The target is an ArsR family transcriptional regulator from Actinomycetes.

Target sequence: MTMNGRALVFHALSEPTRLALLEHLRSGEHRVRDLVDHMGLAQSTVSVHLACLRDAGLVTVRAEGRASWFSLRRPDRLDALLRSADDLVEEPA

Starting nanobody, numbered sequentially along the chain: QLQLVESGGGLVQAGGSMRLSCAASRNVFLYVIGWHRQAPGKQRELVAKIFIEFPNYADSVKGRFTISRDNTKNTVYLQMNSLKVEDTAVYYCAARRFFSPFDYWGQGTQVTVSS

The predicted pose of the binder on its target:
């Protein structure tokens, strides 16, 4: 078995900037320019993070002319994963 | 359950400043925390939100309001500067998880800006 994508997913999710990018994408697809504006970071920095998220299978990209539109690939699965992480760090009632 | 308690509202003159606080009853690191406001006869609107260290603002308050958090106190703040009469509203602290609607709400705190 090759190294599975679990390590890539957890690596991608370990960075606060990437978590914030994913949060912005919950509302739908965004161009890189829109994400740059929301994050207040350099475009090159946002692009590196988006590539990391894409390589981990967390986002997909659609070309439209010269624009690239990023969106969550499996939003329900991502939501479930993040909810489980929240539960791990929270004490049960 | 997650509980949110707002404080810091009151009466202030136009051009003035006020800071609101939202204390959470538990860790909210992976929650989106938002300040919403509702003026009489208007719909409730999101004014500012923060996720981790990344704030975002409604256009109407950009440059005047600052949202921030103190991770050690589970508290989120809204610093409101250059206040206008139009900012008069009940301000609510709210929280949501990633894909959920805002499900956790405080009681609200009144902010009144007089001319």
């Amino acid at each position: 078995m090759t190294m599975n994508g679990r390590a890539l997913v957890f690596h991608a999710l370990s960075e606060p900037t990437r978590l914030a990018l994913l949060e912005h994408l919950r509302s739908g697809e965004h161009r890189v320019r829109d994400l740059v504006d929301h994050m207040g970071l350099a475009q090159s920095t946002v692009s590196v993070h988006l590539a990391c998220l894409r390589d981990a299978g967390l986002v997909t990209v659609r070309a439209e002319g010269r624009a690239s539109w990023f969106s969550l690939r499996r939003p329900d699965r991502l939501d479930a994963l993040l909810r489980s992480a929240d539960d791990l760090v929270e004490e049960p009632a | 359950q997650l509980q949110l308690v707002e404080s810091g509202g009151g009466l202030v003159q136009a051009g003035g400043s006020m800071r609101l606080s939202c204390a959470a009853s538990r860790n909210v690191f992976l929650y989106v925390i938002g300040w919403h406001r509702q003026a009489p006869g208007k719909q409730r609107e999101l004014v500012a939100k923060i996720f981790i260290e990344f704030p975002n603002y409604a256009d109407s308050v950009k440059g005047r309001f600052t949202i921030s958090r103190d991770n050690t106190k589970n508290t989120v703040y809204l610093q409101m500067n250059s206040l206008k009469v139009e900012d008069t509203a009940v301000y609510y602290c709210a929280a949501r998880r990633f894909f959920s609607p805002f499900d956790y709400w405080g009681q609200g705190t009144q902010v009144t800006v007089s001319s």

All structures and outcomes here are model predictions, not experimental results.

## Step 1: F54W

What does a larger ring, F54W, do in the binder's CDR2? The design ranks about the same, so the start remains the current lead. F54 lies against target T17, A20 and M39. Tryptophan also reaches target P16 and H38 and hydrogen-bonds to the M39 backbone. Losses elsewhere, including binder R97's salt bridge to target D86, may offset these gains.

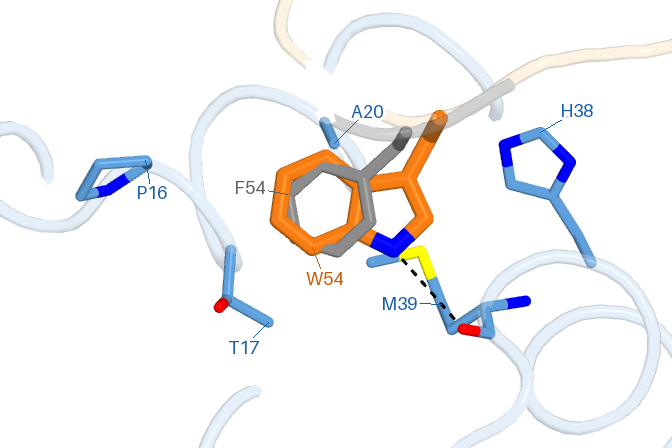
F54W, with the old side chain in gray, the new in orange, and target P16, T17, A20, H38 and M39 in blue. These views use one predicted model apiece and draw its polar contacts as dashes; a bond that most other predictions lack is treated as absent in the text.

## Step 2: S100R

How does S100R in CDR3 fare? It is predicted to impair binding. Serine hydrogen-bonds to target R83, whereas arginine puts a positive charge beside it. Repulsion and the lost bond probably outweigh a new backbone hydrogen bond to target R26.

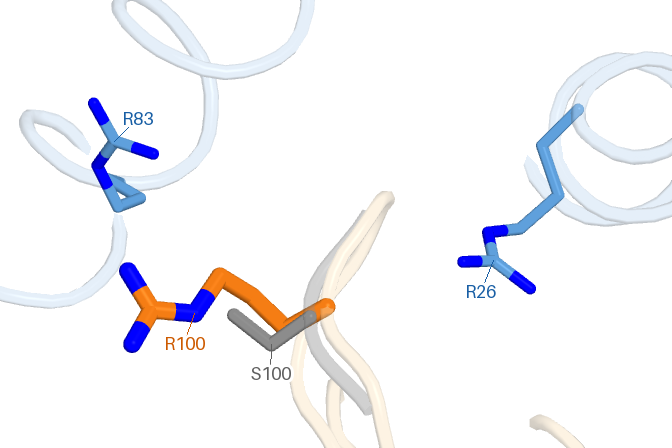
S100R with target R26 and R83.

## Step 3: F99W

What follows from F99W, next door in CDR3? The ranking hardly moves, and F99 stays. Phenylalanine touches target R26, L72, P75 and D79. Tryptophan trades L72 and P75 for L22, E23, L78 and L82 and adds hydrogen bonds, suggesting that a ring has more than one workable seat here.

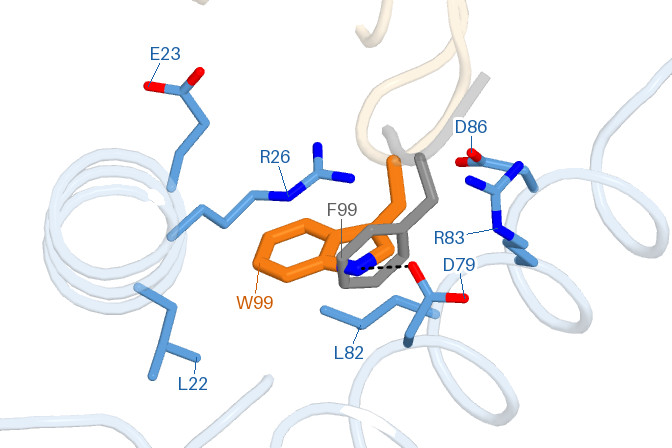
F99W, with the old binder laid onto the new pose, among target L22, E23, R26, D79 and L82.

## Step 4: I52V

Does shortening a CDR2 side chain with I52V matter? Predicted binding is essentially unchanged, and the edit is not kept. Isoleucine meets P16 and L19 on a target helix, while valine reaches only P16. Isoleucine's contact with L19 therefore seems to contribute little.

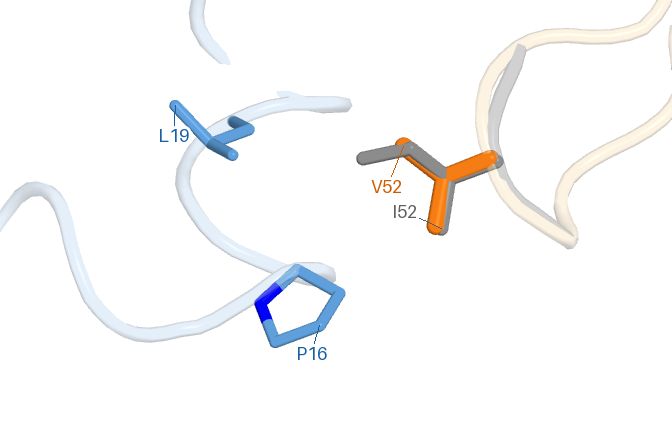
I52V beside target P16 and L19.

## Step 5: R96K

What happens when R96K swaps one positive residue for another in CDR3? The variant ranks worse. Arginine forms a salt bridge with target E23 and rests against target R26 despite their like charges. The lysine variant cannot be placed reliably, so its contacts are unknown, but charge alone appears insufficient.

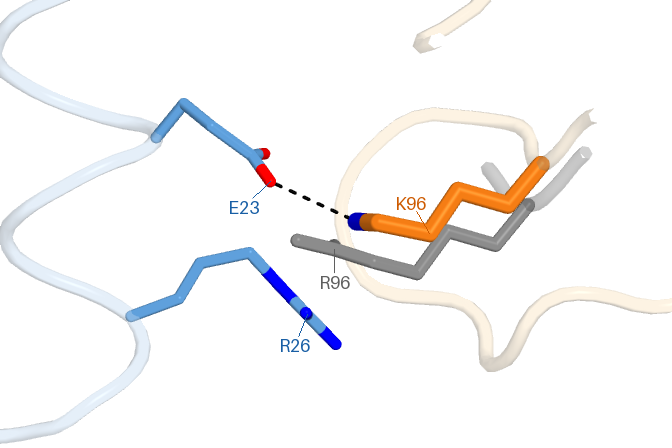
R96K with target E23 and R26.

## Step 6: F99R

How does a positive charge, F99R, suit CDR3? The design is predicted to bind worse. Target D79 offers a possible partner, yet no dependable bound arrangement emerges. Losing the ring that lies against nonpolar target L72 and P75 is a plausible cause.

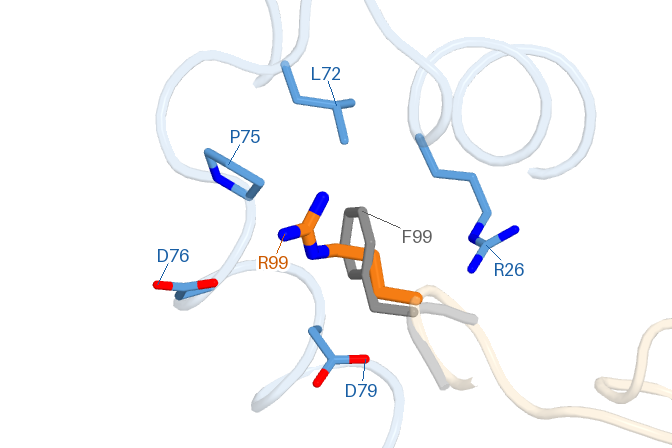
F99R among target R26, L72, P75, D76 and D79.

## Step 7: F99Y

And if F99Y adds a hydroxyl to that ring? It ranks about level with the current lead, which stands. Tyrosine retains target R26, P75 and D79, loses L72, and gains a backbone hydrogen bond to D79. Aromatic character may matter more than the exact ring.

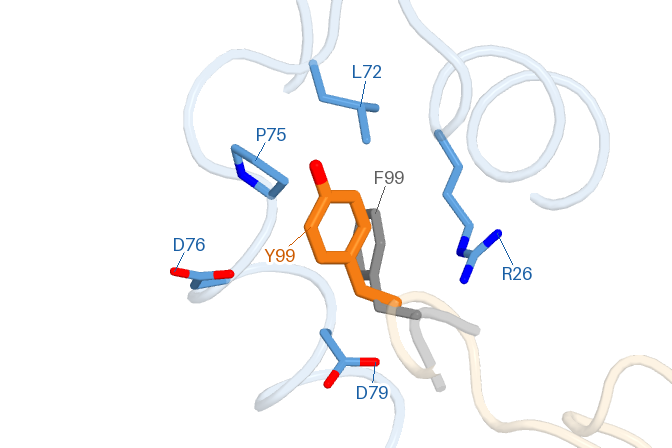
F99Y among target R26, L72, P75, D76 and D79.

## Step 8: I52F

What does I52F, a further ring in CDR2, do? It is predicted to improve binding and enters the current lead. Phenylalanine touches the same target residues as isoleucine, P16 and L19, so the partners alone do not explain the gain. Its broad face may cover this nonpolar patch better. Elsewhere, binder F99 shifts from target P75 to L78, and binder L30 loosens against target D86.

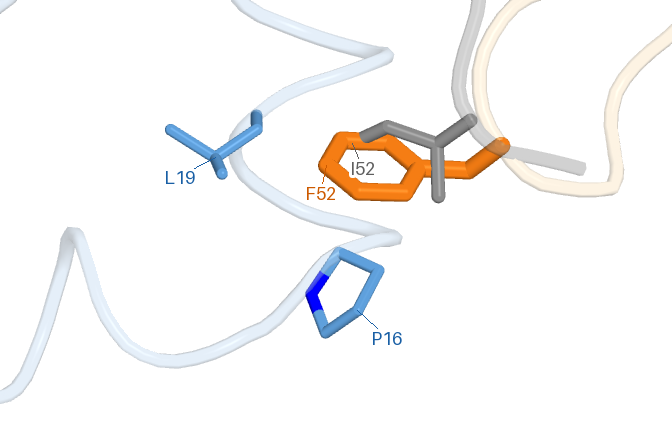
I52F beside target P16 and L19.

## Step 9: F29S

Does removing a CDR1 ring with F29S change anything? The ranking stays much the same, and F29 is retained. Neither side chain makes lasting contact with the target, which probably explains the tolerance.

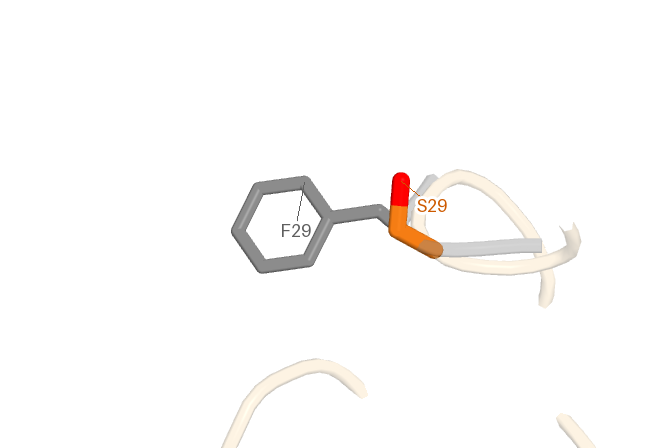
F29S, with no target residue near enough to draw.

## Step 10: F54L

How does F54L, nonpolar but no longer aromatic, perform in CDR2? It ranks far worse. Phenylalanine spans target T17, A20 and M39, whereas the leucine variant has no clearly defined placement. This surface may need a large, flat side chain.

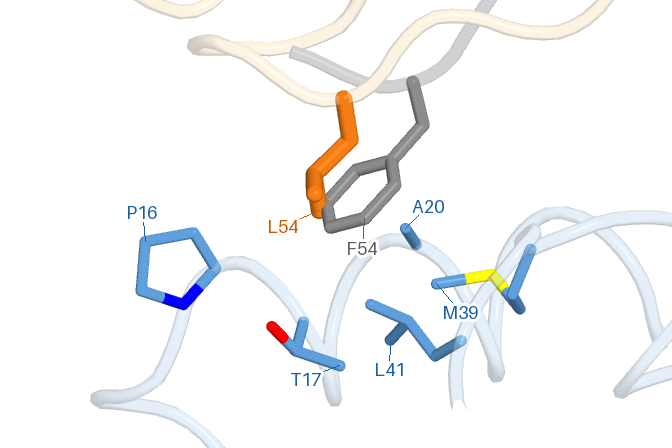
F54L with target P16, T17, A20, M39 and L41.

## Step 11: L30H

What comes of the polar edit L30H in CDR1? The design ranks better and becomes the current lead, with F52 retained. Leucine only grazes target D86 and V89. Histidine settles against V89 and hydrogen-bonds to target E90, which binder Y31 now touches too. A hydrogen-bonding ring likely suits this acidic helix end.

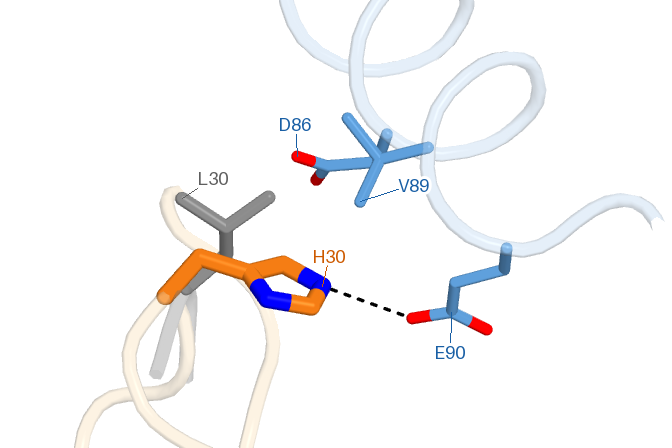
L30H near target D86, V89 and E90.

## Step 12: K49N

What if K49N neutralizes a CDR2 charge? The edit is predicted to impair binding severely. Lysine forms a salt bridge with target E23, while the shorter asparagine finds no regular partner. Binder N56 also loses its hydrogen bonds to target H24 and H38, so the bridge may help position the loop.

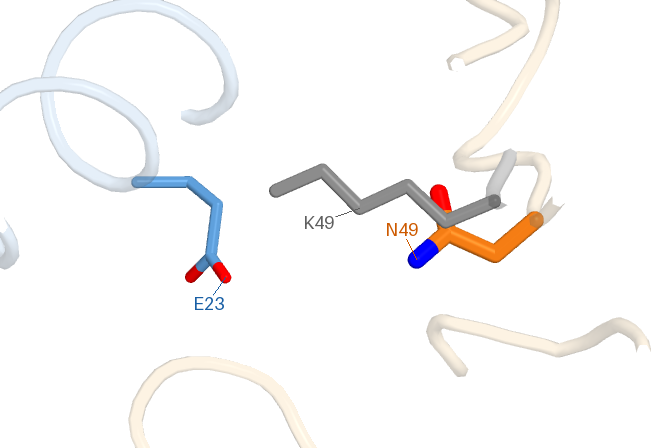
K49N with target E23.

## Step 13: R96D

How does a charge reversal in CDR3, R96D, play out? Much worse binding is predicted. Aspartate gains a salt bridge to target R26 but gives up arginine's bridge to target E23. The two pairings are apparently unequal, and an acid near E23 may add repulsion.

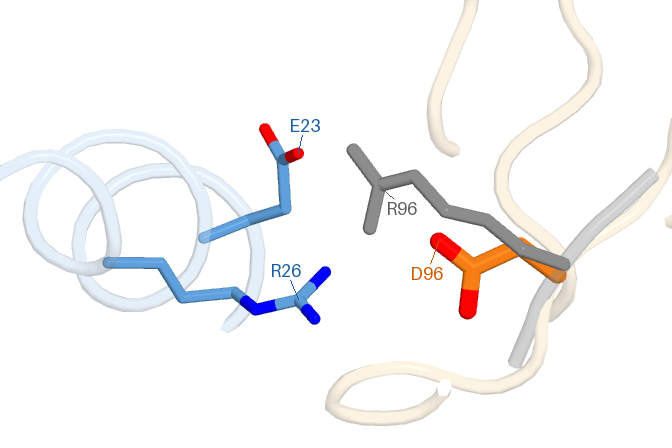
R96D with target E23 and R26.

## Step 14: F51S

What is the effect of F51S in CDR2? This variant ranks far worse. Phenylalanine covers L19, A20 and E23 along the target helix, while serine merely brushes A20. The lost nonpolar coverage is the likely cost, although binder H30 also loses its hydrogen bond to target E90.

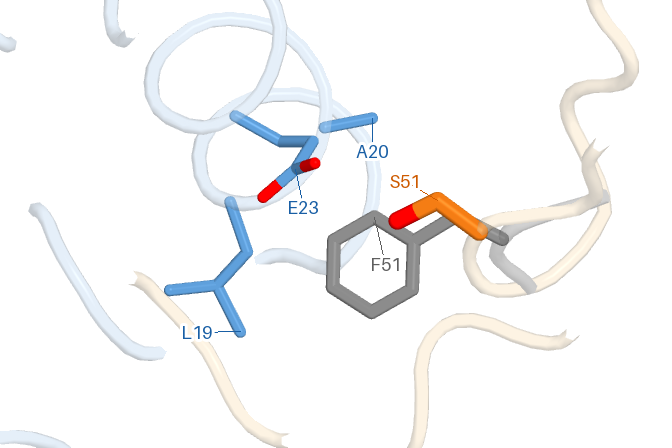
F51S beside target L19, A20 and E23.

## Step 15: N56I

How does CDR2 respond to the nonpolar edit N56I? The design is predicted to bind much worse. Asparagine hydrogen-bonds to target H24 and the backbone of target H38. Isoleucine still touches H24, but its side chain can form neither bond, which probably accounts for the drop.

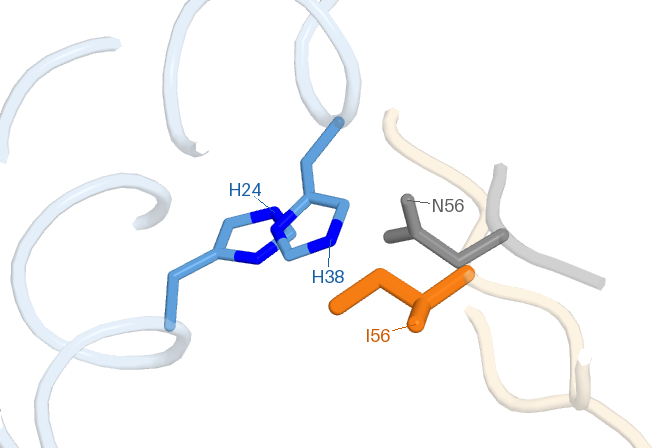
N56I with target H24 and H38.

## Step 16: F99K

Where does F99K in CDR3 rank? It ranks worse than the current lead. Lysine forms a salt bridge with target D76 and still meets D79, but gives up the ring's contacts with target R26, L72, P75 and L78. As with arginine, charge seems a poor substitute for aromatic packing.

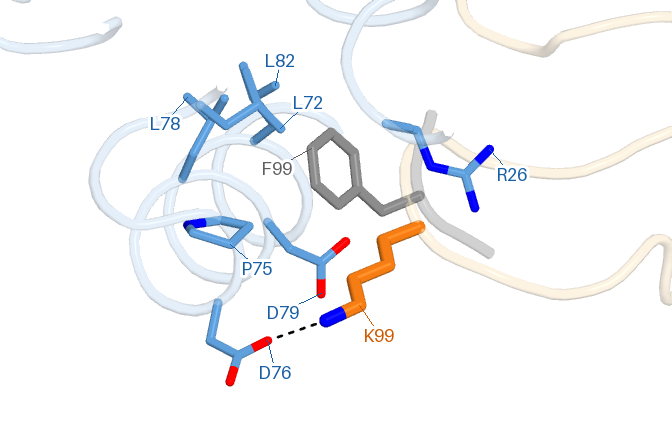
F99K among target R26, L72, P75, D76, L78 and D79.

## Step 17: R96N

What about a neutral residue in CDR3, through R96N? The edit is predicted to impair binding. Asparagine removes the like charge beside target R26, but scarcely reaches that residue and loses the bridge to target E23. With the lysine and aspartate results, this suggests that both arginine's charge and its shape matter.

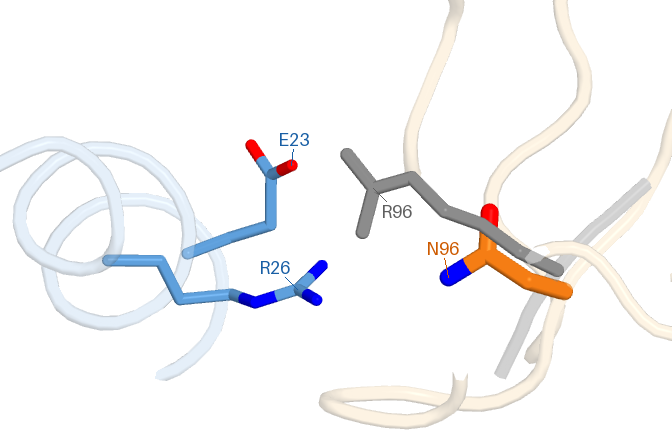
R96N with target E23 and R26.

## Step 18: F54A

What happens when F54A trims a CDR2 ring to a methyl group? The design ranks far worse. Without the ring over target T17, A20 and M39, the binder's placement is uncertain. Like the leucine result, this points to a need for aromatic bulk.

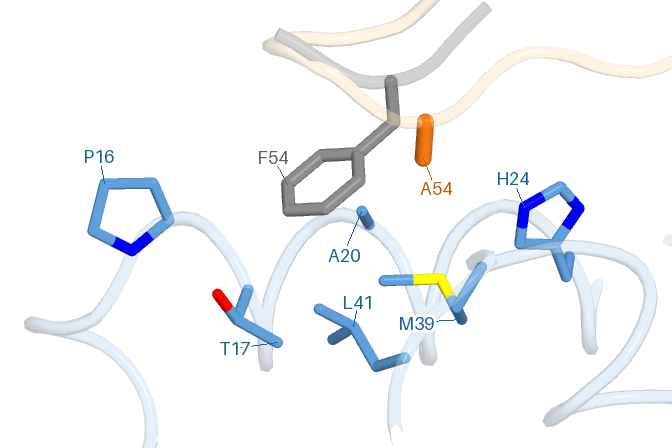
F54A with target P16, T17, A20, H24, M39 and L41.

## Step 19: F98I

How does F98I, replacing a CDR3 ring with a branched side chain, fare? It is predicted to bind far better and becomes the current lead. Isoleucine keeps target E23 and L82 but releases L19 and L22. Binder F99 now reaches target L22, binder R97 forms a salt bridge with target D86, and binder H30 lies against target E90. The smaller residue may let the surrounding interface fit more closely.

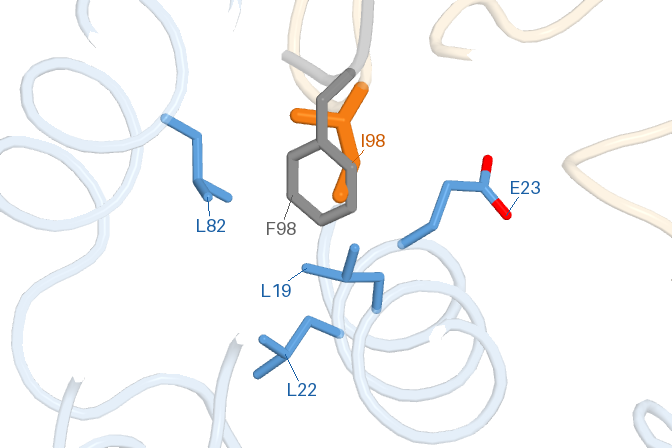
F98I among target L19, L22, E23 and L82.

## What this target wants

The best design carries I52F, L30H and F98I and ranks far better than the start.

Final sequence: QLQLVESGGGLVQAGGSMRLSCAASRNVFHYVIGWHRQAPGKQRELVAKIFFEFPNYADSVKGRFTISRDNTKNTVYLQMNSLKVEDTAVYYCAARRIFSPFDYWGQGTQVTVSS

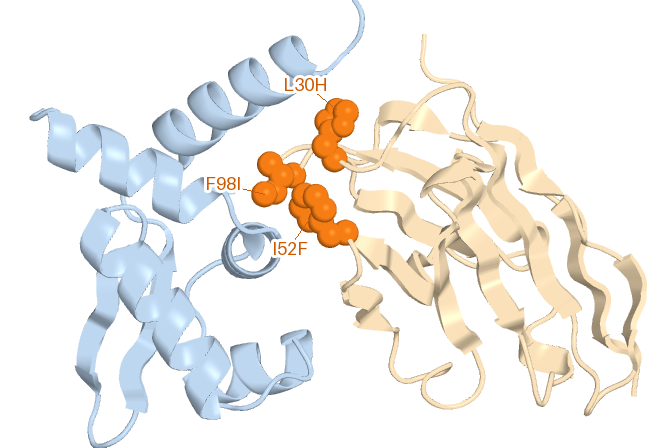
The whole final complex, with the target in pale blue, the binder in pale orange, and side chains that differ from the start as orange spheres.

The predictions favor salt bridges to target E23 from both binder K49 and R96, with arginine preferred over lysine at 96. In CDR2, they favor aromatic rings at 51, 52 and 54 over target P16, T17, L19, A20 and M39, plus N56 for hydrogen bonds to target H24 and H38.

In CDR3, they favor a compact isoleucine at 98 beside an aromatic residue at 99, and serine at 100 near target R83. In CDR1, histidine at 30 suits target E90, while position 29 tolerates losing its ring.

The edits to avoid, by these predictions, are those that remove the binder's rings at 51 or 54, put a positive residue at 99 or 100, make 56 nonpolar, or give up either salt bridge to target E23.